# Substitutions in a minibinder against a PAS fold protein

The target is a PAS fold protein from Symmachiella.

Target sequence: MMINPGFPTYCYRVDACDDLVWVDAAWLAFARENGAAELTEKSVQGRSLWEFIADATTQSLYQEIHRRIRLTGQSSVIPIRCDSPNLKRQMQLTISCEPEGTLHYRSVLLRVELQPRFTLLEPSTKRTADELTMCSCCKKCLVEQTDWVELEIMAARLNLLENETAPCLLYSVCPGCTDAARSSSH

Starting minibinder: SEEEEGRELLRIFFRHYPVYNGVVYPPMAEYEVKRALEKGVEDPELKEYFERLYEYFKRKREKR

Here is the predicted structure of the unmutated complex.
């Protein structure tokens, strides 16, 4: 089931040291609508982007992307999936170079689909000691240490729509997203 | 170091609370931690980790 999102767009900037220096009005409106009314442009300024990224693989990839954009001046376009438990959200992220090493992050919501509520993505779901590695970009899940499968396929295999428990999530970046990010030049 | 501890606490949080991990909505994770604590965390060990993470974020926010 698809919902027409109207292409909401959320932007922020980091400086040459990768510290947040600006967020746009749409970003602040999103924060307010999701319970973070205390979050203001001033409150985000000076915070390192990396403060909010937990896994080393994701941080390393984006640091590499930052280095390339600053060296070449060419933008990167990265498809990103940002699900909530009941919404499949396909976004497109564009990272562009601006003067003095500033980078502009532009996230556009392209598609929203209602989905059966995924136990795996519910914050309140009880987590077992099992671990499931998920790509932070596309949400594919790692199977048997080699194969990355679509989230919907993995949810069916693990019966995650109906189970009361789910594995703990670990984050990484799949080869497909790594290759796309490294070859994305605009 | 304090930075290494904060990152490990954040990693623990995202093992259980997957929303806002990533580069699209940085600083929203800080408020998701606050929300989780307000709703209540059943596991006392996790609750302690989340409280330490929220204090870490609060210190980082206030020192700027």
């Amino acid at each position: 089931m698809m919902i027409n999102p109207g292409f909401p767009t959320y932007c922020y900037r980091v400086d040459a040291c990768d510290d947040l220096v600006w967020v746009d009005a749409a970003w602040l409106a999103f924060a307010r609508e999701n319970g973070a009314a205390e979050l203001t442009e001033k409150s985000v300024q000076g915070r390192s982007l990396w403060e909010f990224i937990a896994d080393a693989t994701t941080q390393s990839l984006y640091q590499e992307i930052h280095r390339r954009i600053r060296l070449t001046g060419q933008s990167s376009v990265i498809p990103i999936r940002c699900d909530s438990p009941n919404l499949k959200r396909q976004m497109q992220l564009t990272i562009s170079c601006e003067p003095e090493g500033t980078l502009h992050y532009r996230s556009v919501l392209l598609r929203v689909e209602l989905q059966p509520r995924f136990t795996l993505l519910e914050p309140s779901t009880k987590r077992t000691a099992d671990e499931l590695t998920m790509c932070s970009c596309c949400k594919k899940c790692l199977v048997e240490q080699t194969d990355w499968v679509e989230l919907e396929i993995m949810a069916a295999r693990l019966n995650l729509l109906e189970n009361e428990t789910a594995p703990c999530l670990l984050y990484s970046v799949c080869p497909g997203c790594t290759d796309a990010a490294r070859s994305s030049s605009h | 170091s304090e930075e290494e501890e904060g990152r490990e606490l954040l990693r623990i949080f995202f093992r259980h609370y997957p929303v806002y991990n990533g580069v699209v909505y940085p600083p929203m994770a800080e408020y998701e931690v606050k929300r989780a604590l307000e709703k209540g965390v059943e596991d006392p060990e996790l609750k302690e980790y989340f409280e330490r993470l929220y204090e870490y974020f609060k210190r980082k926010r206030e020192k700027r």

Every structure and outcome here is a computational prediction, not an assay result.

## R15V and R35Y

Is binding impaired by R15V with R35Y? Yes, severely, in the prediction. Binder Arg15, in the first helix, forms a salt bridge with target Glu131, while Arg35, in the second, hydrogen-bonds to the target's Asn34 backbone. The variant has no reliable docking position, so we cannot trace the damage to either substitution.

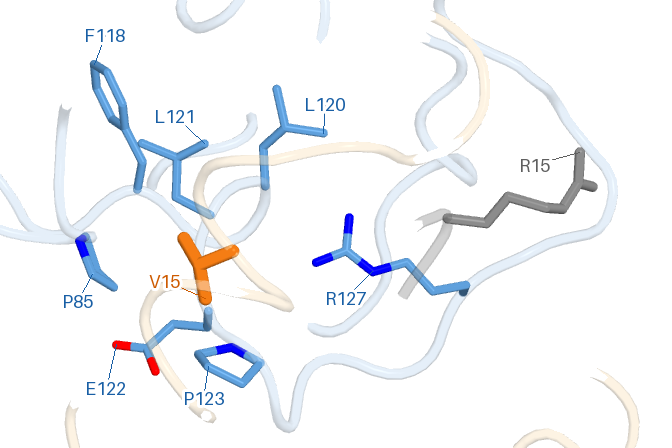
R15V overlaid on the earlier pose near target Leu121, Pro123 and Arg127, with the old side chain gray, the new one orange and target residues blue. In every panel, a dashed line is a polar contact in that particular model; the discussion ignores those that don't recur across predictions.

## Y25F

Does Y25F outperform the current lead, still the starting design? It does, computationally, and takes its place. Phenylalanine at this binder loop position keeps tyrosine's contacts with target Tyr10, Trp27 and Phe30, and neighboring binder Val24 gains a backbone hydrogen bond to Trp27. This aromatic pocket probably prefers a ring without a polar hydroxyl.

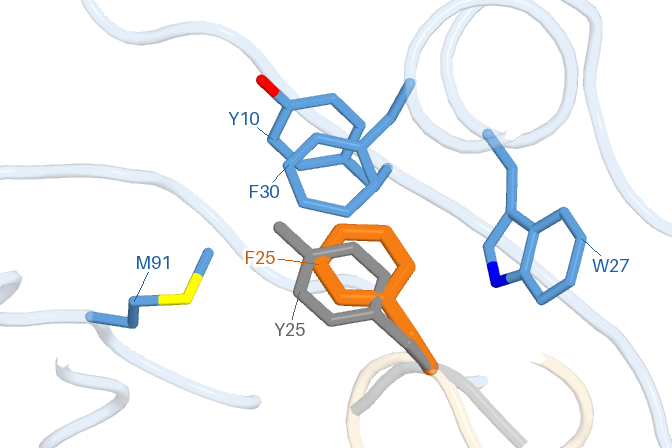
Y25F among target Tyr10, Trp27, Phe30 and Met91.

## F25W and E30D

Do F25W and E30D represent an improvement? No, a large predicted regression. Binder Trp25 keeps the aromatic contacts and reaches target Met91, and Asp30 retains the second helix's salt bridge with target Arg47. However, binder Val24 loses its bond to target Trp27. The bigger ring may displace the loop, though the shorter acid could also contribute.

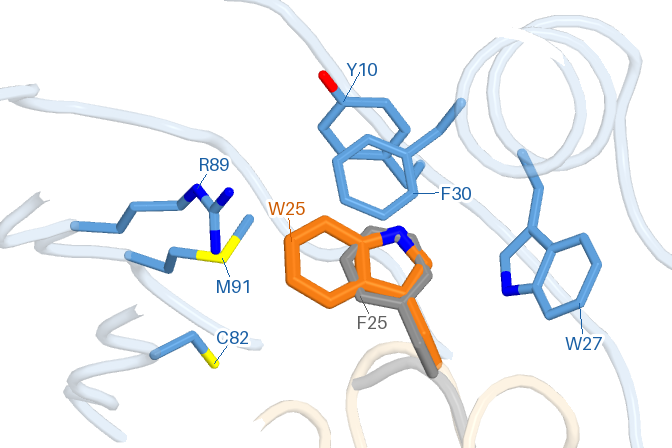
F25W beside target Tyr10, Trp27, Phe30 and Met91.

## Y17S and K34H

Do Y17S and K34H weaken binding? Yes, the computed loss is large. In the binder loop, Ser17 still touches target Pro123 but no longer Ser124. In the second helix, His34 gives up lysine's salt bridge with target Glu38, as suits a shorter, mostly neutral side chain. Either loss could matter.

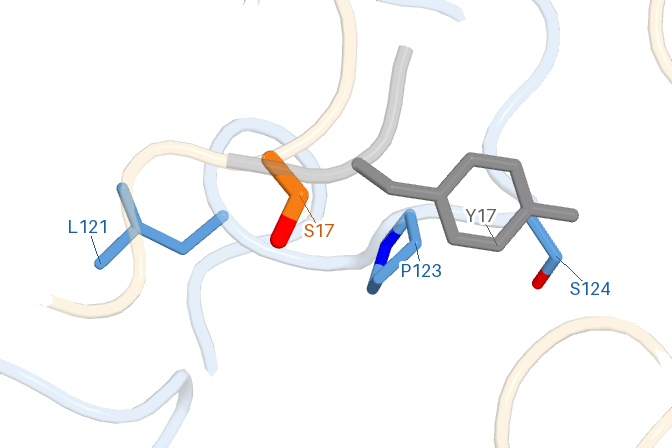
Y17S near target Leu121, Pro123 and Ser124.

## H16D and P26L

Is it correct that H16D with P26L beats the current lead? Incorrect; it is predicted to fall far short, with no dependable pose. Binder His16 ends the first helix against target Arg127, and Pro26 starts the second against target Tyr12, Leu49 and Phe52. Leucine may disturb that snug turn, but we cannot separate its effect from aspartate's.

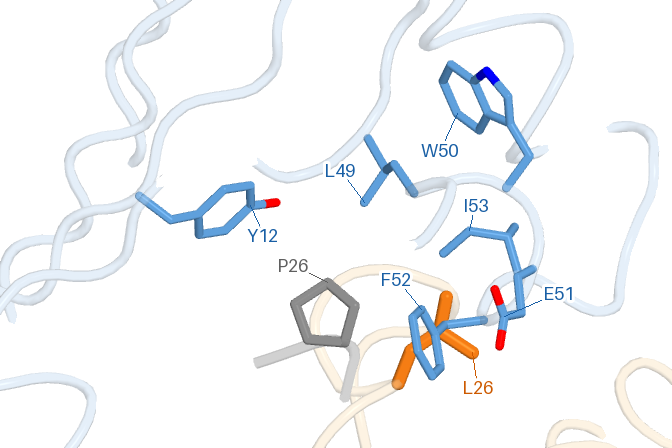
P26L overlaid on the earlier pose, near target Tyr12, Leu49 and Phe52.

## N21S and R35N

Are N21S and R35N an improvement? Yes, predicted binding improves, and both are carried forward. Binder Asn21, in the loop, and Arg35 only graze target Tyr171 and Asn34, respectively, and neither replacement makes a lasting contact. The benefit seems indirect: binder Val19 now rests on Tyr171 and bonds to it through the backbone, while binder Tyr20 reaches target Pro85.

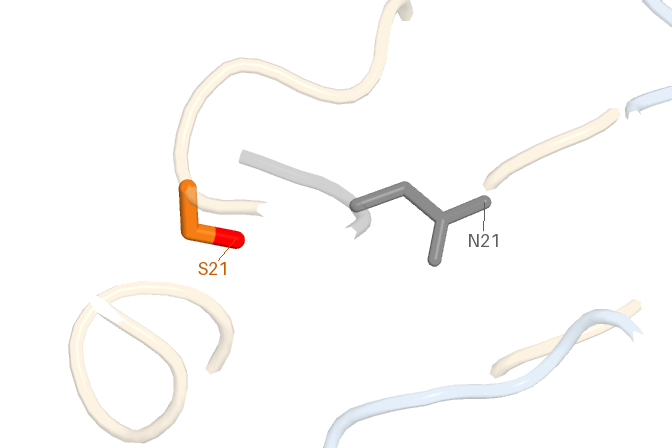
N21S, with the old binder overlaid on the new pose and no target residue close enough to draw.

## Y20V and F57I

Is binding impaired by Y20V with F57I? Yes, according to the prediction. Binder Tyr20 lies along target Asp83, Ser84, Pro85 and Pro123 and hydrogen-bonds to the Leu121 backbone; valine merely brushes target Cys82. In the binder's third helix, Ile57 loses phenylalanine's contact with target Phe52. The pose also shifts, perhaps because both anchoring rings are gone.

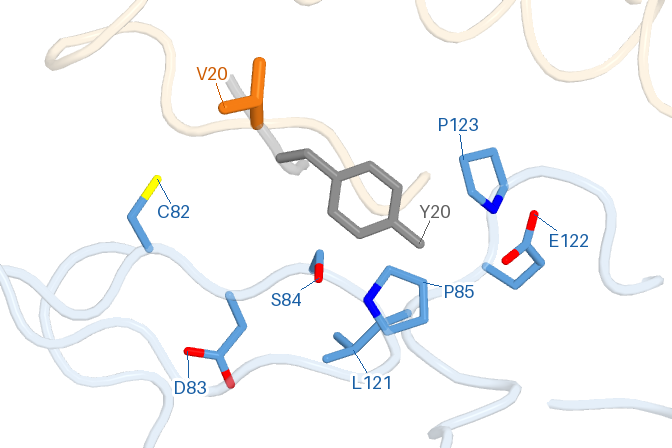
Y20V near target Cys82, Asp83, Pro85 and Leu121.

## L10M and F25L

Does the L10M and F25L variant outperform the current lead? No, its modelled binding is much weaker. In the binder's first helix, Met10 keeps target Phe52 but loses Ala54. Binder Leu25 keeps target Trp27 but trades Tyr10, Phe30 and Cys82 for Tyr12 and Leu20. The pocket probably wants a flat ring, although methionine may share the blame.

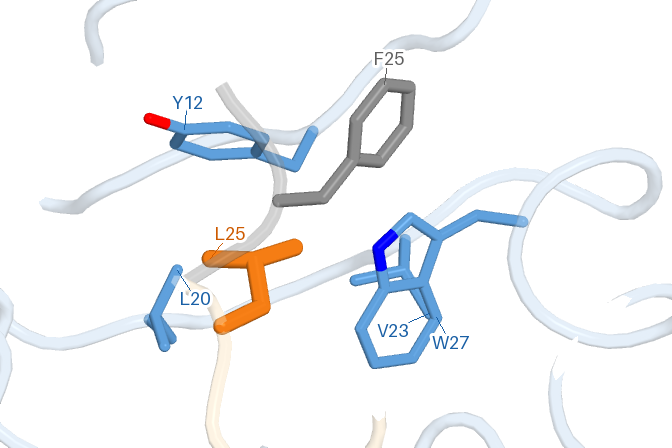
F25L near target Tyr12, Leu20 and Trp27, with the old binder overlaid on the new pose.

## H16A and F57A

Do H16A and F57A improve binding? No, the prediction is a steep regression. Binder Ala16 keeps the backbone hydrogen bond to target Arg127 but loses the packing against it, and Ala57 cannot reach target Phe52. A methyl group likely covers too little surface at one or both sites.

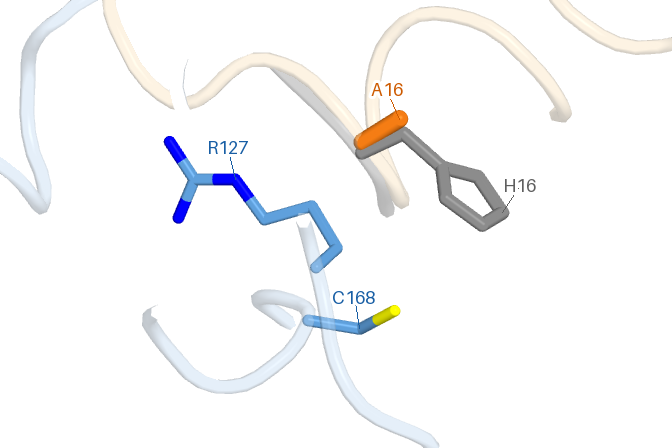
H16A beside target Arg127 and Cys168.

## Y20P

Does Y20P impair binding? Yes, predicted binding falls. Proline only skims target Cys82 and Asp83, giving up tyrosine's broad contacts, and neighboring binder Val19 loses its hold on target Tyr171. Proline's constrained backbone may bend the loop out of register.

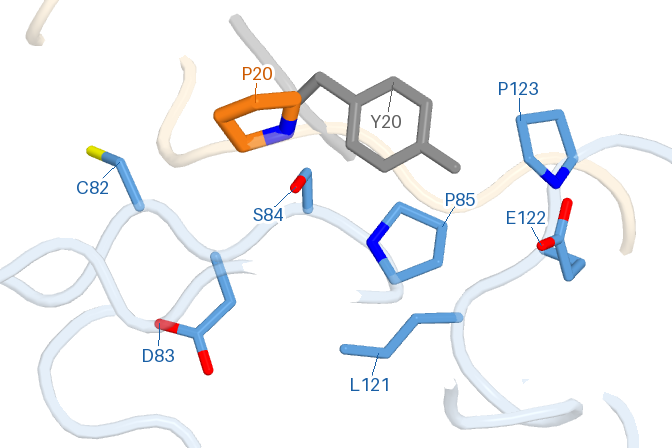
Y20P near target Cys82, Asp83, Pro85 and Leu121.

## M28V and K60Y

Would we be correct to rank M28V with K60Y above the current lead? No, it is computed to be far weaker. Binder Met28, in the second helix, spans target Phe30, Ala31, Asn34 and Ala36, whereas valine reaches only Ala31. In the third helix, Tyr60 keeps lysine's contacts with target Arg47 and Glu51 but lacks its charge. Lost reach is a plausible cause, though neither substitution is tested alone.

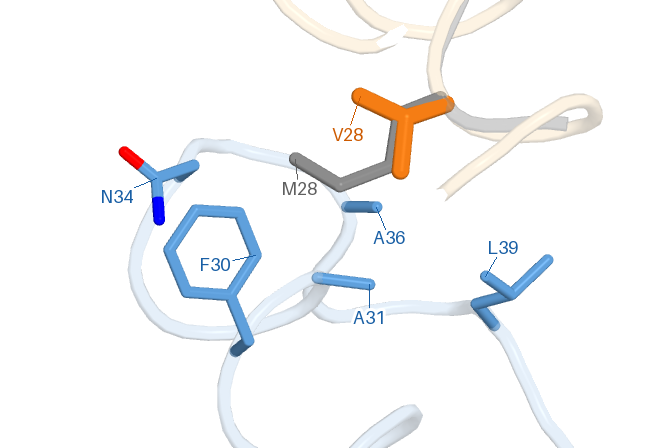
M28V beside target Phe30, Ala31, Asn34 and Ala36.

## Y20L and V24L

Do Y20L and V24L represent an improvement? Yes, a predicted improvement, and this variant becomes the current lead. Binder Leu20 exchanges tyrosine's contacts for one with target Asn34, so the ring is dispensable here. Further along the loop, Leu24 keeps the backbone bond to target Trp27 and packs against Ile80, Cys82, Met91 and Leu93, where valine met Met91 and Ser107. Better filling of this hydrophobic patch is a likely explanation, but the credit belongs to the pair.

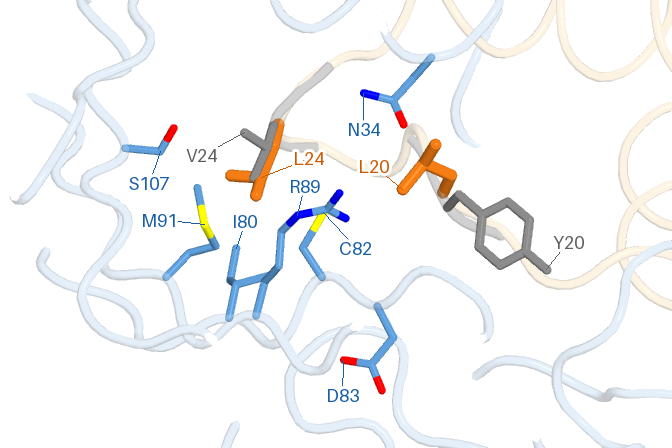
V24L and Y20L with target Asn34, Ile80, Cys82 and Met91.

## R15S and F57Y

Is binding impaired by R15S with F57Y? No, it is predicted to be preserved, and the current lead stays. Binder Ser15 loses the salt bridge with target Glu131 but keeps the backbone bond to Leu169. Binder Tyr57 retains the packing on target Glu51 and Phe52 and adds a hydrogen bond to the Glu51 backbone. Either the salt bridge matters little, or the new bond compensates.

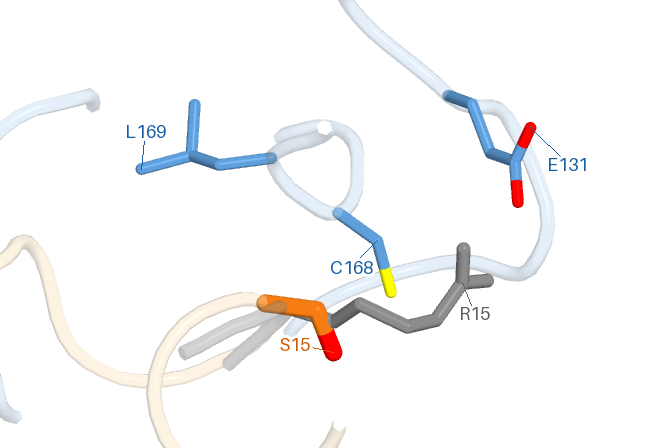
R15S near target Glu131, Cys168 and Leu169.

## F14L and K60W

Does F14L with K60W outperform the current lead? No, it underperforms badly in the prediction. Binder Phe14, in the first helix, rests on target Tyr171; leucine hardly reaches it, and binder Val19 loses its grip there too. Binder Trp60 adds contact with target Arg47 but removes the positive charge beside Glu51. Lost aromatic packing, lost charge or both may be responsible.

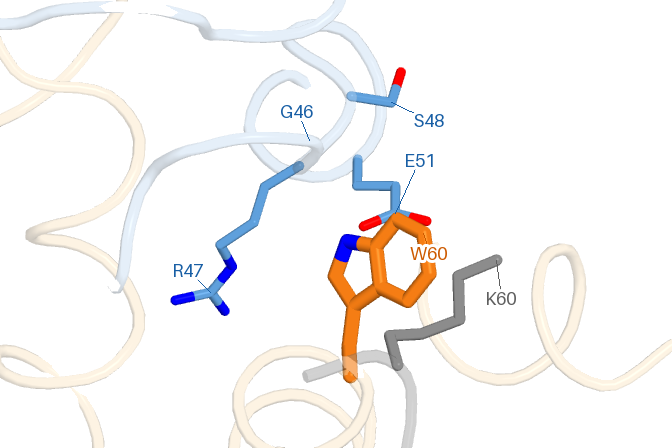
K60W beside target Arg47 and Glu51.

## R7K and R15I

Are R7K and R15I an improvement? No, a modelled regression. In the binder's first helix, Lys7 keeps arginine's hydrogen bonds to target Gln59 and the Ile53 backbone, adding one to the Trp50 backbone. Binder Ile15 keeps its bond to target Leu169 but loses Glu131. Since the serine variant tolerates that loss, the contacts leave this result unexplained. Isoleucine and valine both branch close to the backbone, which may suit this helical position poorly.

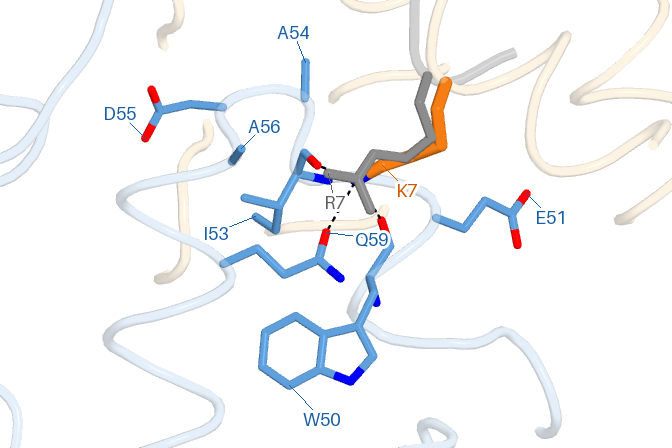
R7K near target Trp50, Ile53 and Gln59.

## E42A

Does E42A impair binding? No, predicted binding is about the same, and the current lead stands. Binder Glu42, in the loop before the third helix, forms a salt bridge with target Lys126, while alanine makes no stable contact. That charge pair apparently contributes little.

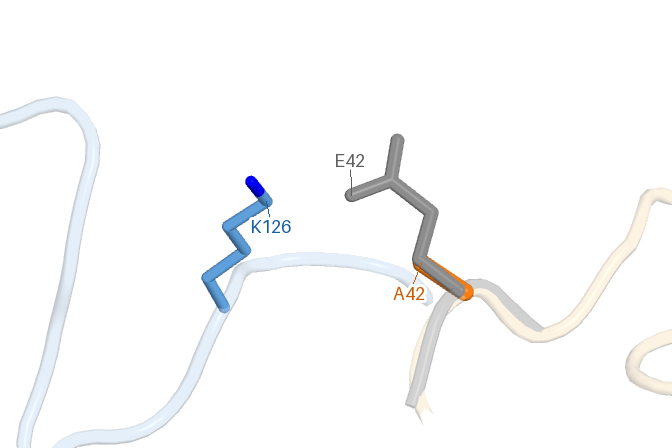
E42A near target Lys126.

## The resulting design

The best design carries Y20L, N21S, V24L, Y25F and R35N. It has a confidently modelled interface and is predicted to bind far better than the start.

Its sequence: SEEEEGRELLRIFFRHYPVLSGVLFPPMAEYEVKNALEKGVEDPELKEYFERLYEYFKRKREKR

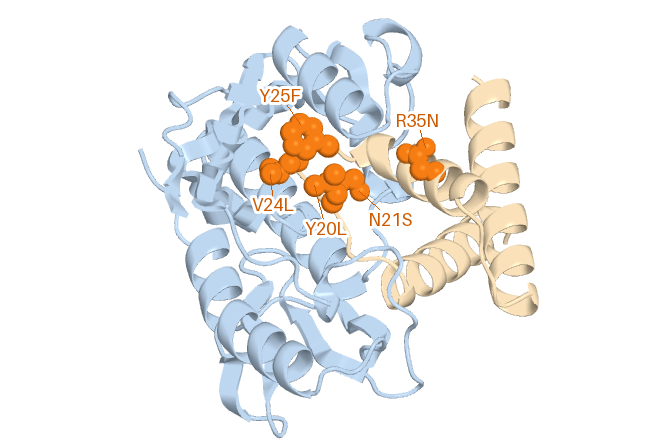
The whole final complex, with the target pale blue, the binder pale orange and side chains that differ from the start as orange spheres.

## What does this target want from a binder?

The predictions favor a hydrophobic loop running into the binder's second helix. Phe25, the only isolated gain, sits among target Tyr10, Trp27 and Phe30, and binder Leu24 fills the patch around target Ile80 and Met91. Binder Pro26 and Pro27 rest on target Phe52, with the long Met28 against target Phe30. Leucine at binder position 20, serine at 21 and asparagine at 35 accompany predicted gains.

Around this core, the models favor binder Phe14 and Val19 on target Tyr171, His16 against target Arg127, and an aromatic ring at 57 on target Phe52. Binder Glu30, Lys34 and Lys60 complement target Arg47, Glu38 and Glu51, respectively, whereas the salt bridge from binder Glu42 looks optional.

The predictions argue against proline at binder position 20. With less certainty, because these come in pairs, they also disfavor tryptophan or leucine at 25, valine or isoleucine at 15, leucine at 26, smaller side chains at 14, 16, 17, 28 and 57, and bulky aromatics at 60.